# Designing a minibinder against a MazF family protein

The target is a protein of the MazF family toxin-antitoxin system from Paucilactobacillus suebicus.

Target sequence: MALVESEDGKTRPILILETDGNGIKFFKITSKYENKSAFIKAQYFPITDWNAVGLTKPSYIDTGKIYNIDNLVSFNIKQIGILPVDDINKLAQFIREYQMRIKKLNE

Starting binder: SVEEVAEEFFREAREIRKNLDSGESAPELFLRLAELQSRFSDRAEKEELARLIRERFPNLAKIVYIQ

Here is the predicted structure of the unmutated complex.
Amino acid sequence: MALVESEDGKTRPILILETDGNGIKFFKITSKYENKSAFIKAQYFPITDWNAVGLTKPSYIDTGKIYNIDNLVSFNIKQIGILPVDDINKLAQFIREYQMRIKKLNE
Amino acid sequence: SVEEVAEEFFREAREIRKNLDSGESAPELFLRLAELQSRFSDRAEKEELARLIRERFPNLAKIVYIQ
């Protein structure tokens, strides 16, 4: 799918947040951090041990947008890792803090 | 117990799924997993909770490629 492709045509990894009868909700994962604006970097959660979860570079979860793949679209999942317990807790806190900041801006 | 907390997750997951038709929201299942894990201080219990939940939600918190 175009939403998950990397710049060289290979798919990029994603973090699955939820699956239901309507499809998959996910965040994109990226290694492209250095040249992003401060606003974009504030959305990027650094994965603590990216190597242990099957990634090959320092990688970040882009929490700025939740993407959906409809269950009417045929797709295959190839697992490369599971987010460790410690990162699950840290990411949840990061998401809550980010969402609170966005709500304040939209008052 | 870990099993009781997993059952709490499953009840709440059913309620969350009923509300999906009402609109977009935060990643509620992921956030609820994290909240319930935080009830345990022991890593082994946190991991067992996640294991039980993944028996019914096998893709939750996985890092994957989609093809």

Every structure and binding outcome here is a computer prediction, with nothing measured.

## Helix 2 and the binder's strand

Trial 1 makes the edits L29F, L31F and K62R. In the starting binder, Leu29 rests on target Glu18, Leu31 on target Ala92 and Ile95, and Lys62 hydrogen-bonds to target Gln79. The variant ranks worse and is dropped. Phe31 and Arg62 keep the old contacts, and Arg62 adds target Ile82, but Phe29 only grazes Glu18. The rigid rings may fit less well than leucine.

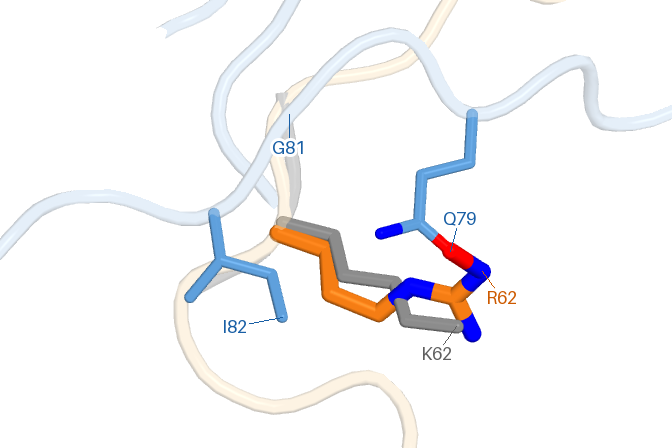
K62R beside target Gln79, Gly81 and Ile82, with the old side chain gray, the new one orange and the target's residues blue. Each close-up shows one of several predicted models, with close polar atoms joined by dashes; some don't hold up in repeat predictions, and the text doesn't count them.

Trial 2 combines Q37D and I66V. Binder Gln37 lies against target Val85, and binder Ile66 against target Ile14, Ile69 and Phe75. A weaker binder is expected, so the starting design stays. Asp37 gains a hydrogen bond to target Asn89 and Val66 reaches additional neighbors, but binder Pro27, Phe30 and Leu31 each give up hydrophobic packing, which may outweigh those gains.

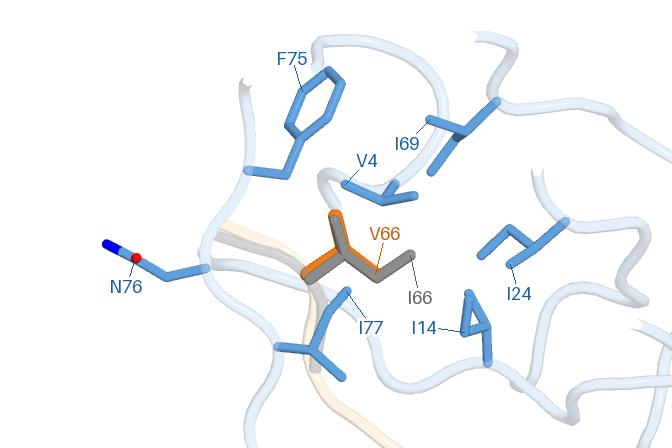
I66V among target Val4, Ile14, Ile69, Phe75 and Ile77.

Trial 3 tries L20I, K62L and Y65R. Binder Leu20 skims target Glu18 and Lys25, Lys62 bonds to target Gln79, and Tyr65 covers target Thr11, Arg12, Pro13 and Ile80. The ranking hardly moves, and nothing is kept. Leu62 loses the bond to Gln79, while Arg65 still meets Pro13 and Ile80. Both retain their backbone hydrogen bonds, which may matter more than these side chains.

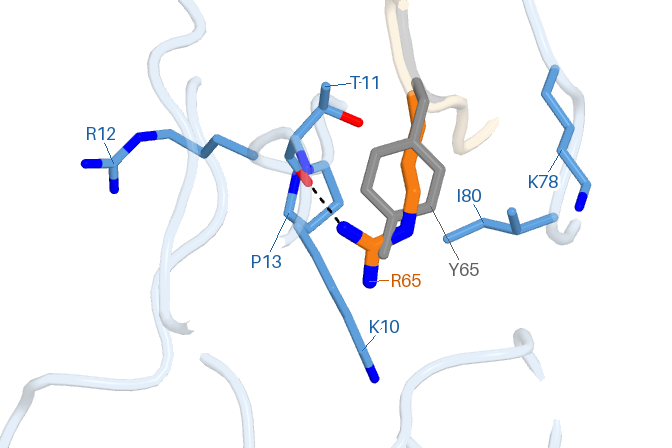
Y65R near target Thr11, Arg12, Pro13 and Ile80.

Trial 4 brings G23A, P27L and V64A. Binder Gly23 has no lasting contact, Pro27 touches target Leu17, Ile66 and Ile95, and Val64 sits on target Ile14, Ile16, Ile77 and Gln79. The edits are predicted to stabilize the complex, and all three are carried forward as the best design so far. Ala23 and Leu27 both meet target Ile66, while Ala64 keeps only its backbone bond to Ile14. Alanine and leucine generally suit a helix better than glycine and proline, so a steadier helix 2 could explain the gain, though no edit is tested alone.

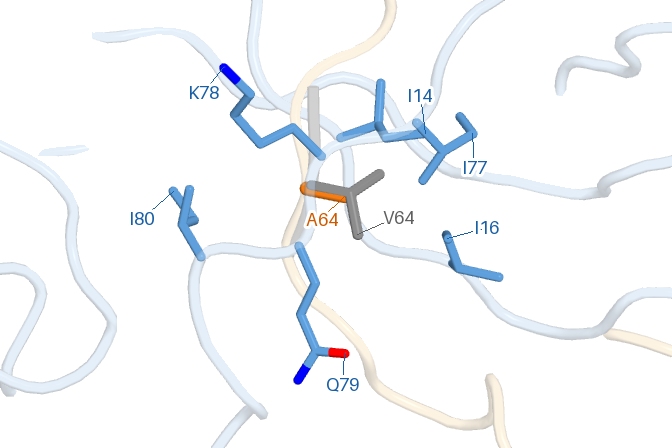
V64A facing target Ile14, Ile16, Ile77 and Gln79.

## The strand's side chains and the preceding loop

Trial 5 applies S22G, R54Q and Y65E. Binder Ser22 brushes target Asp20, Asn22 and Lys25, Arg54 leans on target Ile82, and Tyr65 spans target Thr11 to Pro13 and Ile80. Predicted binding is about the same, and the edits are set aside. Gly22 and Gln54 make only faint contact. Glu65 keeps Ile80 and the backbone bond to target Lys78, suggesting that the ring is dispensable.

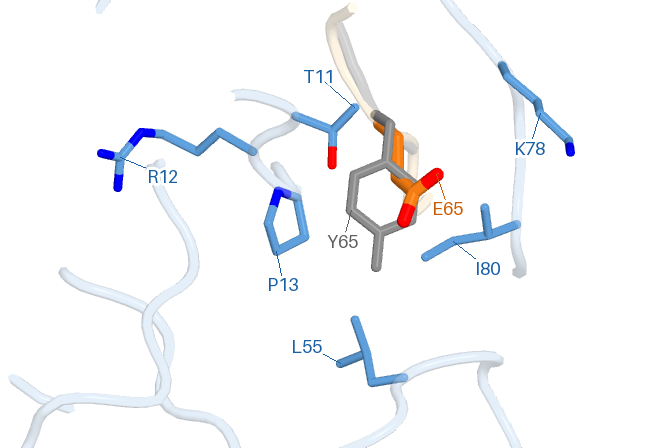
Y65E with target Thr11, Pro13, Lys78 and Ile80.

Trial 6 introduces A61V, Y65L and Q67W along the binder's strand. Ala61 pairs with the backbone of target Ile16 and Leu83, Tyr65 with target Lys78, and Gln67 with target Asn76. The variant ranks about level and is not adopted. All these bonds survive, and Trp67 spreads over target Thr11, Asn76, Ile77 and Lys78. More contact does not necessarily bring a better prediction.

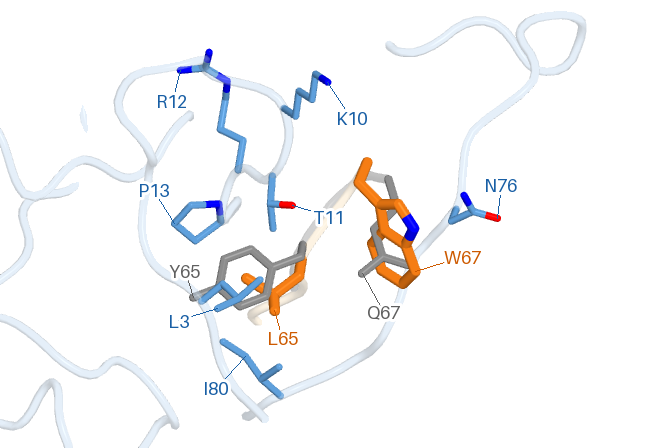
Y65L and Q67W near target Leu3, Thr11, Pro13, Asn76 and Ile80.

Trial 7 consists of L33V, F57H and N59I. Binder Leu33 contacts target Ile88, Phe57 lies on target Glu18, and Asn59 hydrogen-bonds to target Thr19. These edits are expected to hurt greatly and are discarded. His57 still meets Glu18, but the shorter Val33 no longer reaches Ile88, and Ile59 has no polar side chain to bond with Thr19. Either loss could contribute.

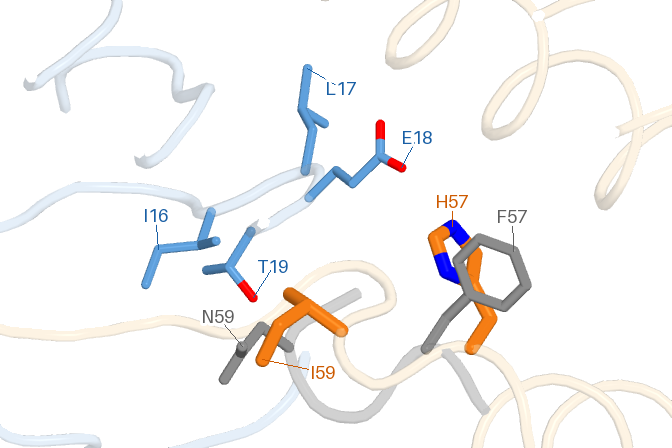
N59I and F57H beside target Ile16, Leu17, Glu18 and Thr19.

## The helical contacts and the strand's end

Trial 8 pairs A26G with A34F. Binder Ala26 sits against target Glu18 and Lys25, while Ala34 lightly touches target Ile88, Asn89 and Ala92. The pair is predicted to destabilize the complex and is left behind. Phe34 settles on Asn89 and Ala92, but Gly26 makes little contact and binder Leu33 leaves Ile88. Glycine may loosen the helix, or the ring may push it outward.

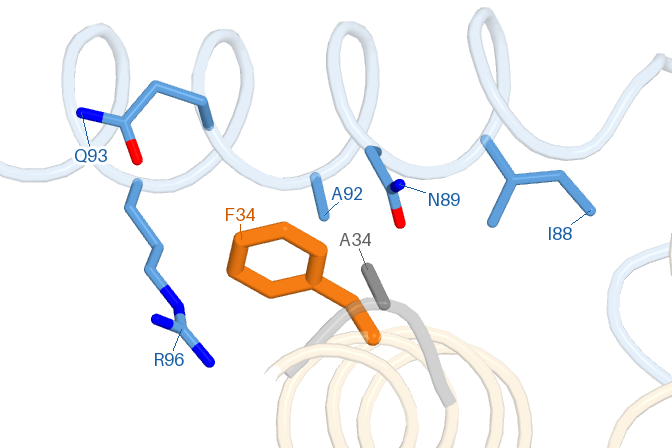
A34F against target Ile88, Asn89 and Ala92.

Trial 9 tests R54E and Y65F, where binder Arg54 meets target Ile82 and Tyr65 lies over target Pro13 and Ile80. They are expected neither to help nor to hurt, so the best design so far stands. Glu54 loses touch with the target, while Phe65 keeps most of tyrosine's packing. Neither the hydroxyl nor the Ile82 contact appears essential.

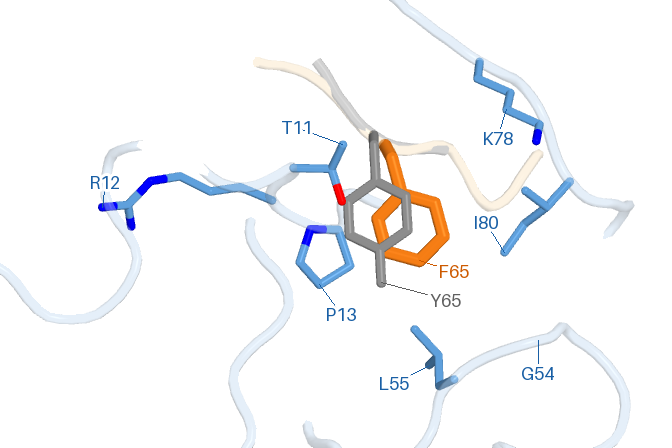
Y65F near target Thr11, Pro13, Leu55 and Ile80.

Trial 10 makes A26L and Q67V. Binder Ala26 touches target Glu18 and Lys25, and Gln67 pairs with the backbone of target Asn76. The variant is expected to be a much weaker binder and is dropped. Both new residues preserve those contacts. Binder Leu33 comes off target Ile88, but it also does so in trial 9 without penalty, so the contacts leave this result unexplained.

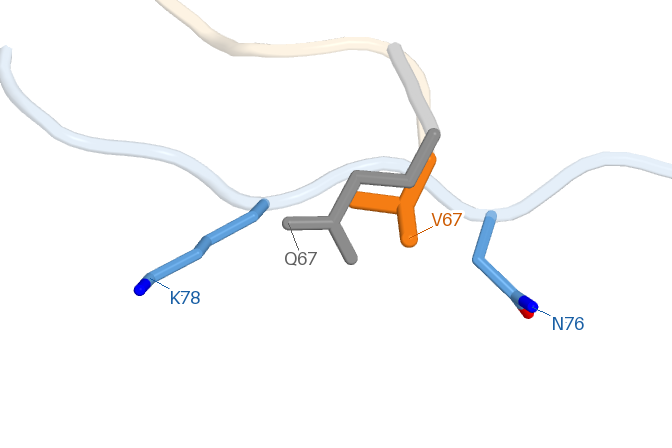
Q67V next to target Asn76 and Lys78.

Trial 11 joins L33F and Y65N. Binder Leu33 rests on target Ile88, and Tyr65 both covers target Ile80 and bonds to the backbone of target Lys78. The variant ranks far worse and is not kept. The binder shifts, neither new residue holds a contact, and binder Ala61 loses its backbone bonds. Asparagine tends to favor turns over strands, so it may undermine the pairing, though Phe33 could share the blame.

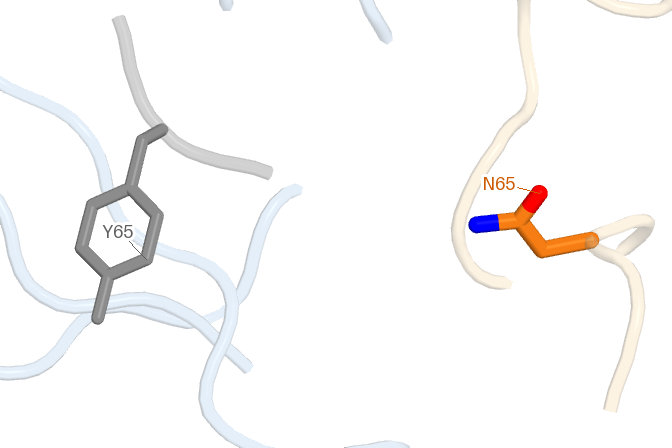
Y65N, with the earlier binder laid onto this trial's pose and no target residue near enough to draw.

## Around target Ile88 and Ala92

Trial 12 carries L31I and A61M. Binder Leu31 lies along target Ala92, Ile95 and Arg96, and Ala61 touches target Ile88 while pairing with Ile16 and Leu83. The edits are expected to hurt and are not retained. Met61 keeps alanine's contacts, whereas Ile31 loses Ala92 and only skims the others. Isoleucine branches close to the backbone, which may suit this helical position poorly.

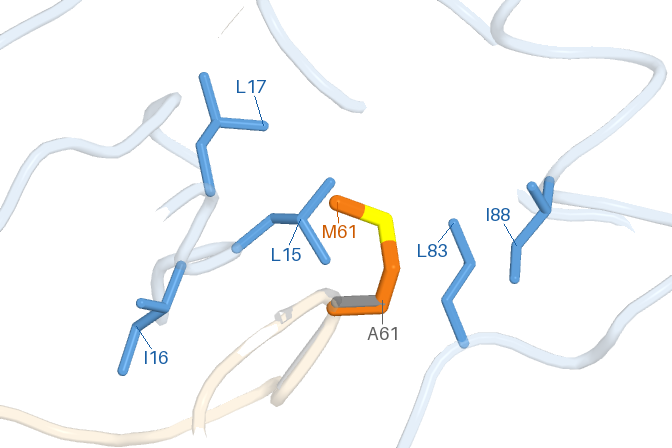
A61M among target Leu15, Ile16, Leu17, Leu83 and Ile88.

Trial 13 groups A26V, L33Q and A61I. Binder Ala26 meets target Glu18 and Lys25, Leu33 meets target Ile88, and Ala61 bonds to target Ile16 and Leu83. They are predicted to destabilize the complex severely and are discarded. Val26 adds target Leu17, but polar Gln33 scarcely reaches Ile88, and Ile61 loses the backbone bond to Leu83. Since valine is tolerated at 61 and methionine keeps that bond, isoleucine's particular shape may be the difficulty there.

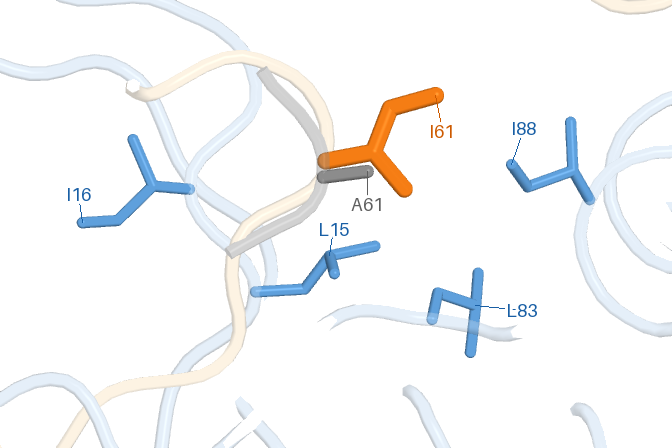
A61I with target Leu15, Ile16, Leu83 and Ile88.

Trial 14 combines F30R and L31I. Binder Phe30 nestles among target Leu17, Ile88, Leu91 and Ala92, with Leu31 alongside on Ala92, Ile95 and Arg96. The variant ranks far worse, and the best design so far is unchanged. No reliable binding arrangement emerges. L31I is also in trial 12, where the loss is smaller, so placing a charged arginine in this hydrophobic patch is the likelier main cause.

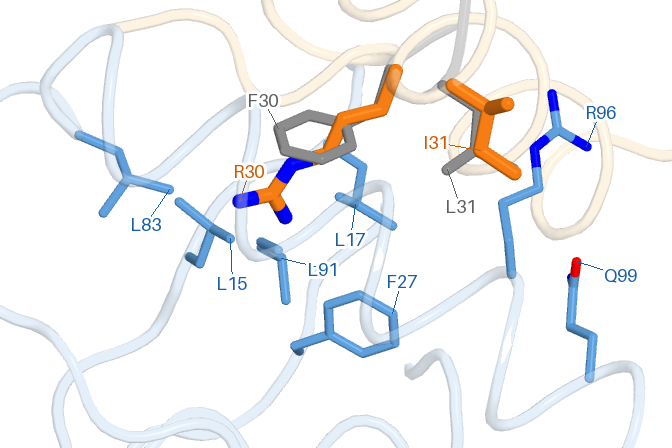
F30R and L31I, laid onto the earlier design's pose, near target Leu17, Leu83, Leu91 and Arg96.

Trial 15 makes Q37L and R43K. Binder Gln37 grazes target Val85, Ile88 and Asn89, and Arg43 forms a salt bridge with target Asp86. Little change in binding is predicted, and neither edit is kept. Leu37 lies against Val85 and Ile88, while Lys43 trades the salt bridge for contact with Val85. Gain and loss may cancel, or both may be minor.

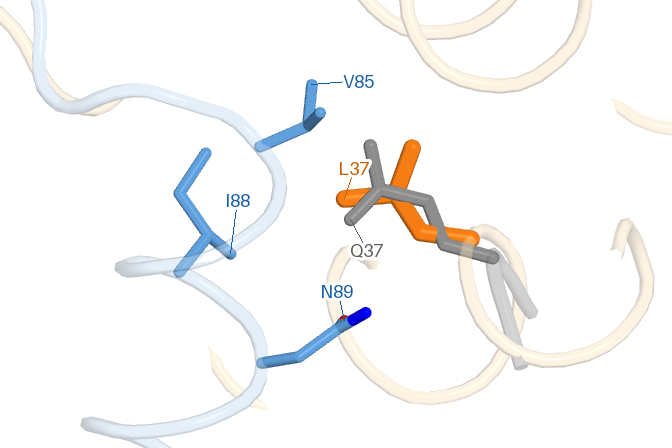
Q37L facing target Val85, Ile88 and Asn89.

## The loop, the strand and the flanking helices

Trial 16 tries E28R, N59I and Y65Q. Binder Glu28 forms a salt bridge with target Arg96, Asn59 bonds to target Thr19, and Tyr65 covers target Pro13 and Ile80. The result is expected to be a weaker binder and is set aside. Gln65 stays paired and keeps Ile80, much like the tolerated glutamate. The likelier costs are the missing Thr19 bond and the charge reversal at 28, which removes the attraction to Arg96.

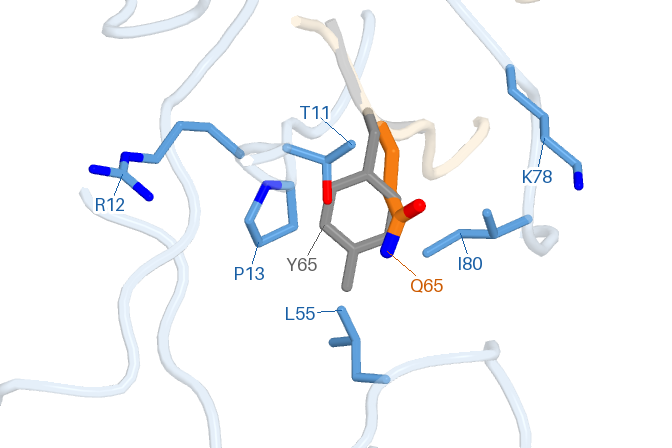
Y65Q beside target Thr11, Pro13, Lys78 and Ile80.

Trial 17 applies N59Q and Y65N to the binder residues that hydrogen-bond with target Thr19 and Lys78, respectively. It ranks far worse and is dropped. Gln59 hardly meets Thr19, the binder moves, and Asn65 ends up at target Ile88 while binder Ala61 comes unpaired. The same unpairing accompanies Y65N in trial 11, which strengthens the case against asparagine here.

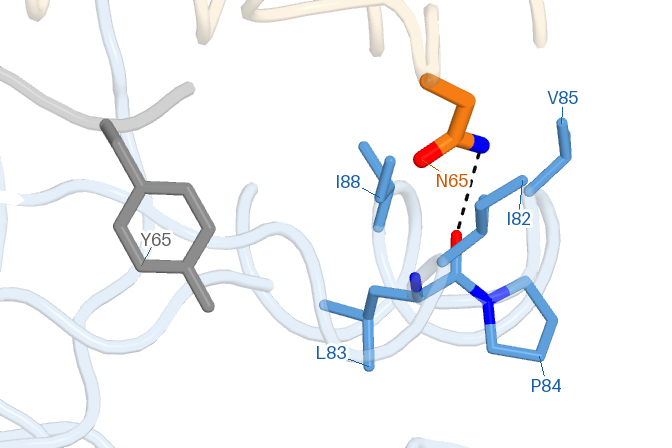
Y65N, with the earlier binder laid onto this trial's pose, near target Ile82, Leu83, Val85 and Ile88.

Trial 18 introduces R17N, A64Y and I66P. Binder Arg17 forms a salt bridge with target Glu18, Ala64 pairs with target Ile14, and Ile66 sits among target Ile14, Ile69, Phe75 and Ile77. The edits are expected to hurt badly and are not carried forward. Asn17 loses the bridge, and the binder repositions, taking Tyr64 to target Ile88 and Pro66 to target Ile82. Proline lacks a backbone NH and tyrosine is bulky, so either could disrupt the strand.

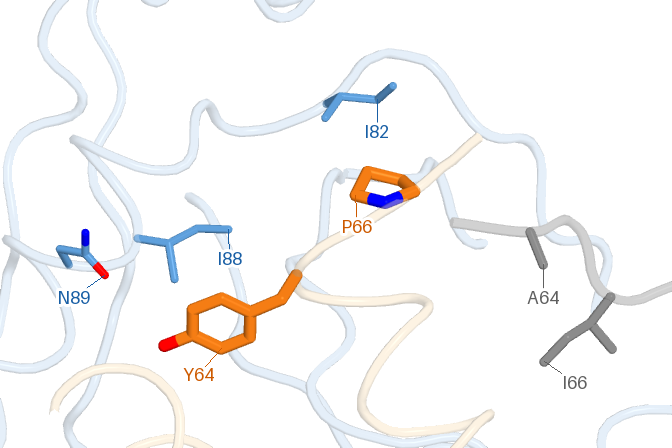
I66P and A64Y, with the earlier binder laid onto this trial's pose, near target Ile82, Ile88 and Asn89.

Trial 19 pairs S38E with A50L. Neither binder Ser38, in helix 2, nor Ala50, in helix 3, has a lasting target contact. The variant is expected to be a stronger binder and becomes the best design so far. Glu38 forms a salt bridge with target Arg96, and Leu50 reaches target Val85 and Ile88. Matching charge and added hydrophobic cover plausibly outweigh small losses at binder Ala61 and Lys62, although the two edits' shares cannot be separated.

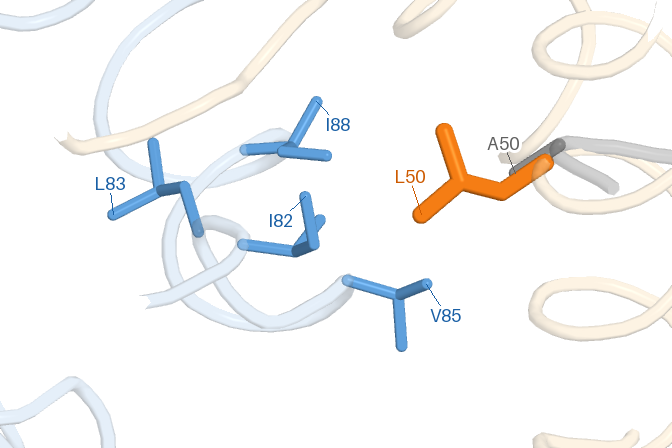
A50L near target Ile82, Leu83, Val85 and Ile88.

## The whole interface

The best design overall comes from trial 19 and carries G23A, P27L, S38E, A50L and V64A. It ranks far better than the start, with a confidently predicted interface.

Final binder: SVEEVAEEFFREAREIRKNLDSAESALELFLRLAELQERFSDRAEKEELLRLIRERFPNLAKIAYIQ

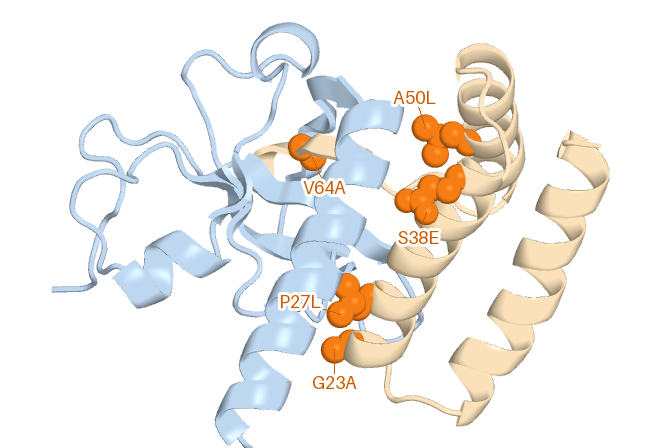
The final complex, with the target pale blue, the binder pale orange and the side chains that differ from the start as orange spheres.

The predictions favor a binder whose strand, residues 61 to 67, pairs with the target on both sides: Ile14 and Ile16 on one, and Asn76, Lys78, Ile80, Gly81 and Leu83 on the other. The favored design has alanine at 61 and 64 and isoleucine at 63 and 66 to meet hydrophobic neighbors. Position 65 accepts aromatic, aliphatic and charged side chains, but asparagine there is disfavored, as is the combination of Tyr64 and Pro66.

On the helices, the predictions favor binder Phe30 against target Leu17, Ile88 and Leu91, leucines at 27, 31, 33 and 50, and alanines at 23 and 26. Around the edge, they favor binder Glu38 opposite target Arg96, Arg17 opposite target Glu18, and Asn59 bonded to target Thr19. They argue most strongly against a positive charge at 30. Every replacement tried at 26, 31, 33 and 59 also belongs to a lower-ranking variant, although each comes with other edits.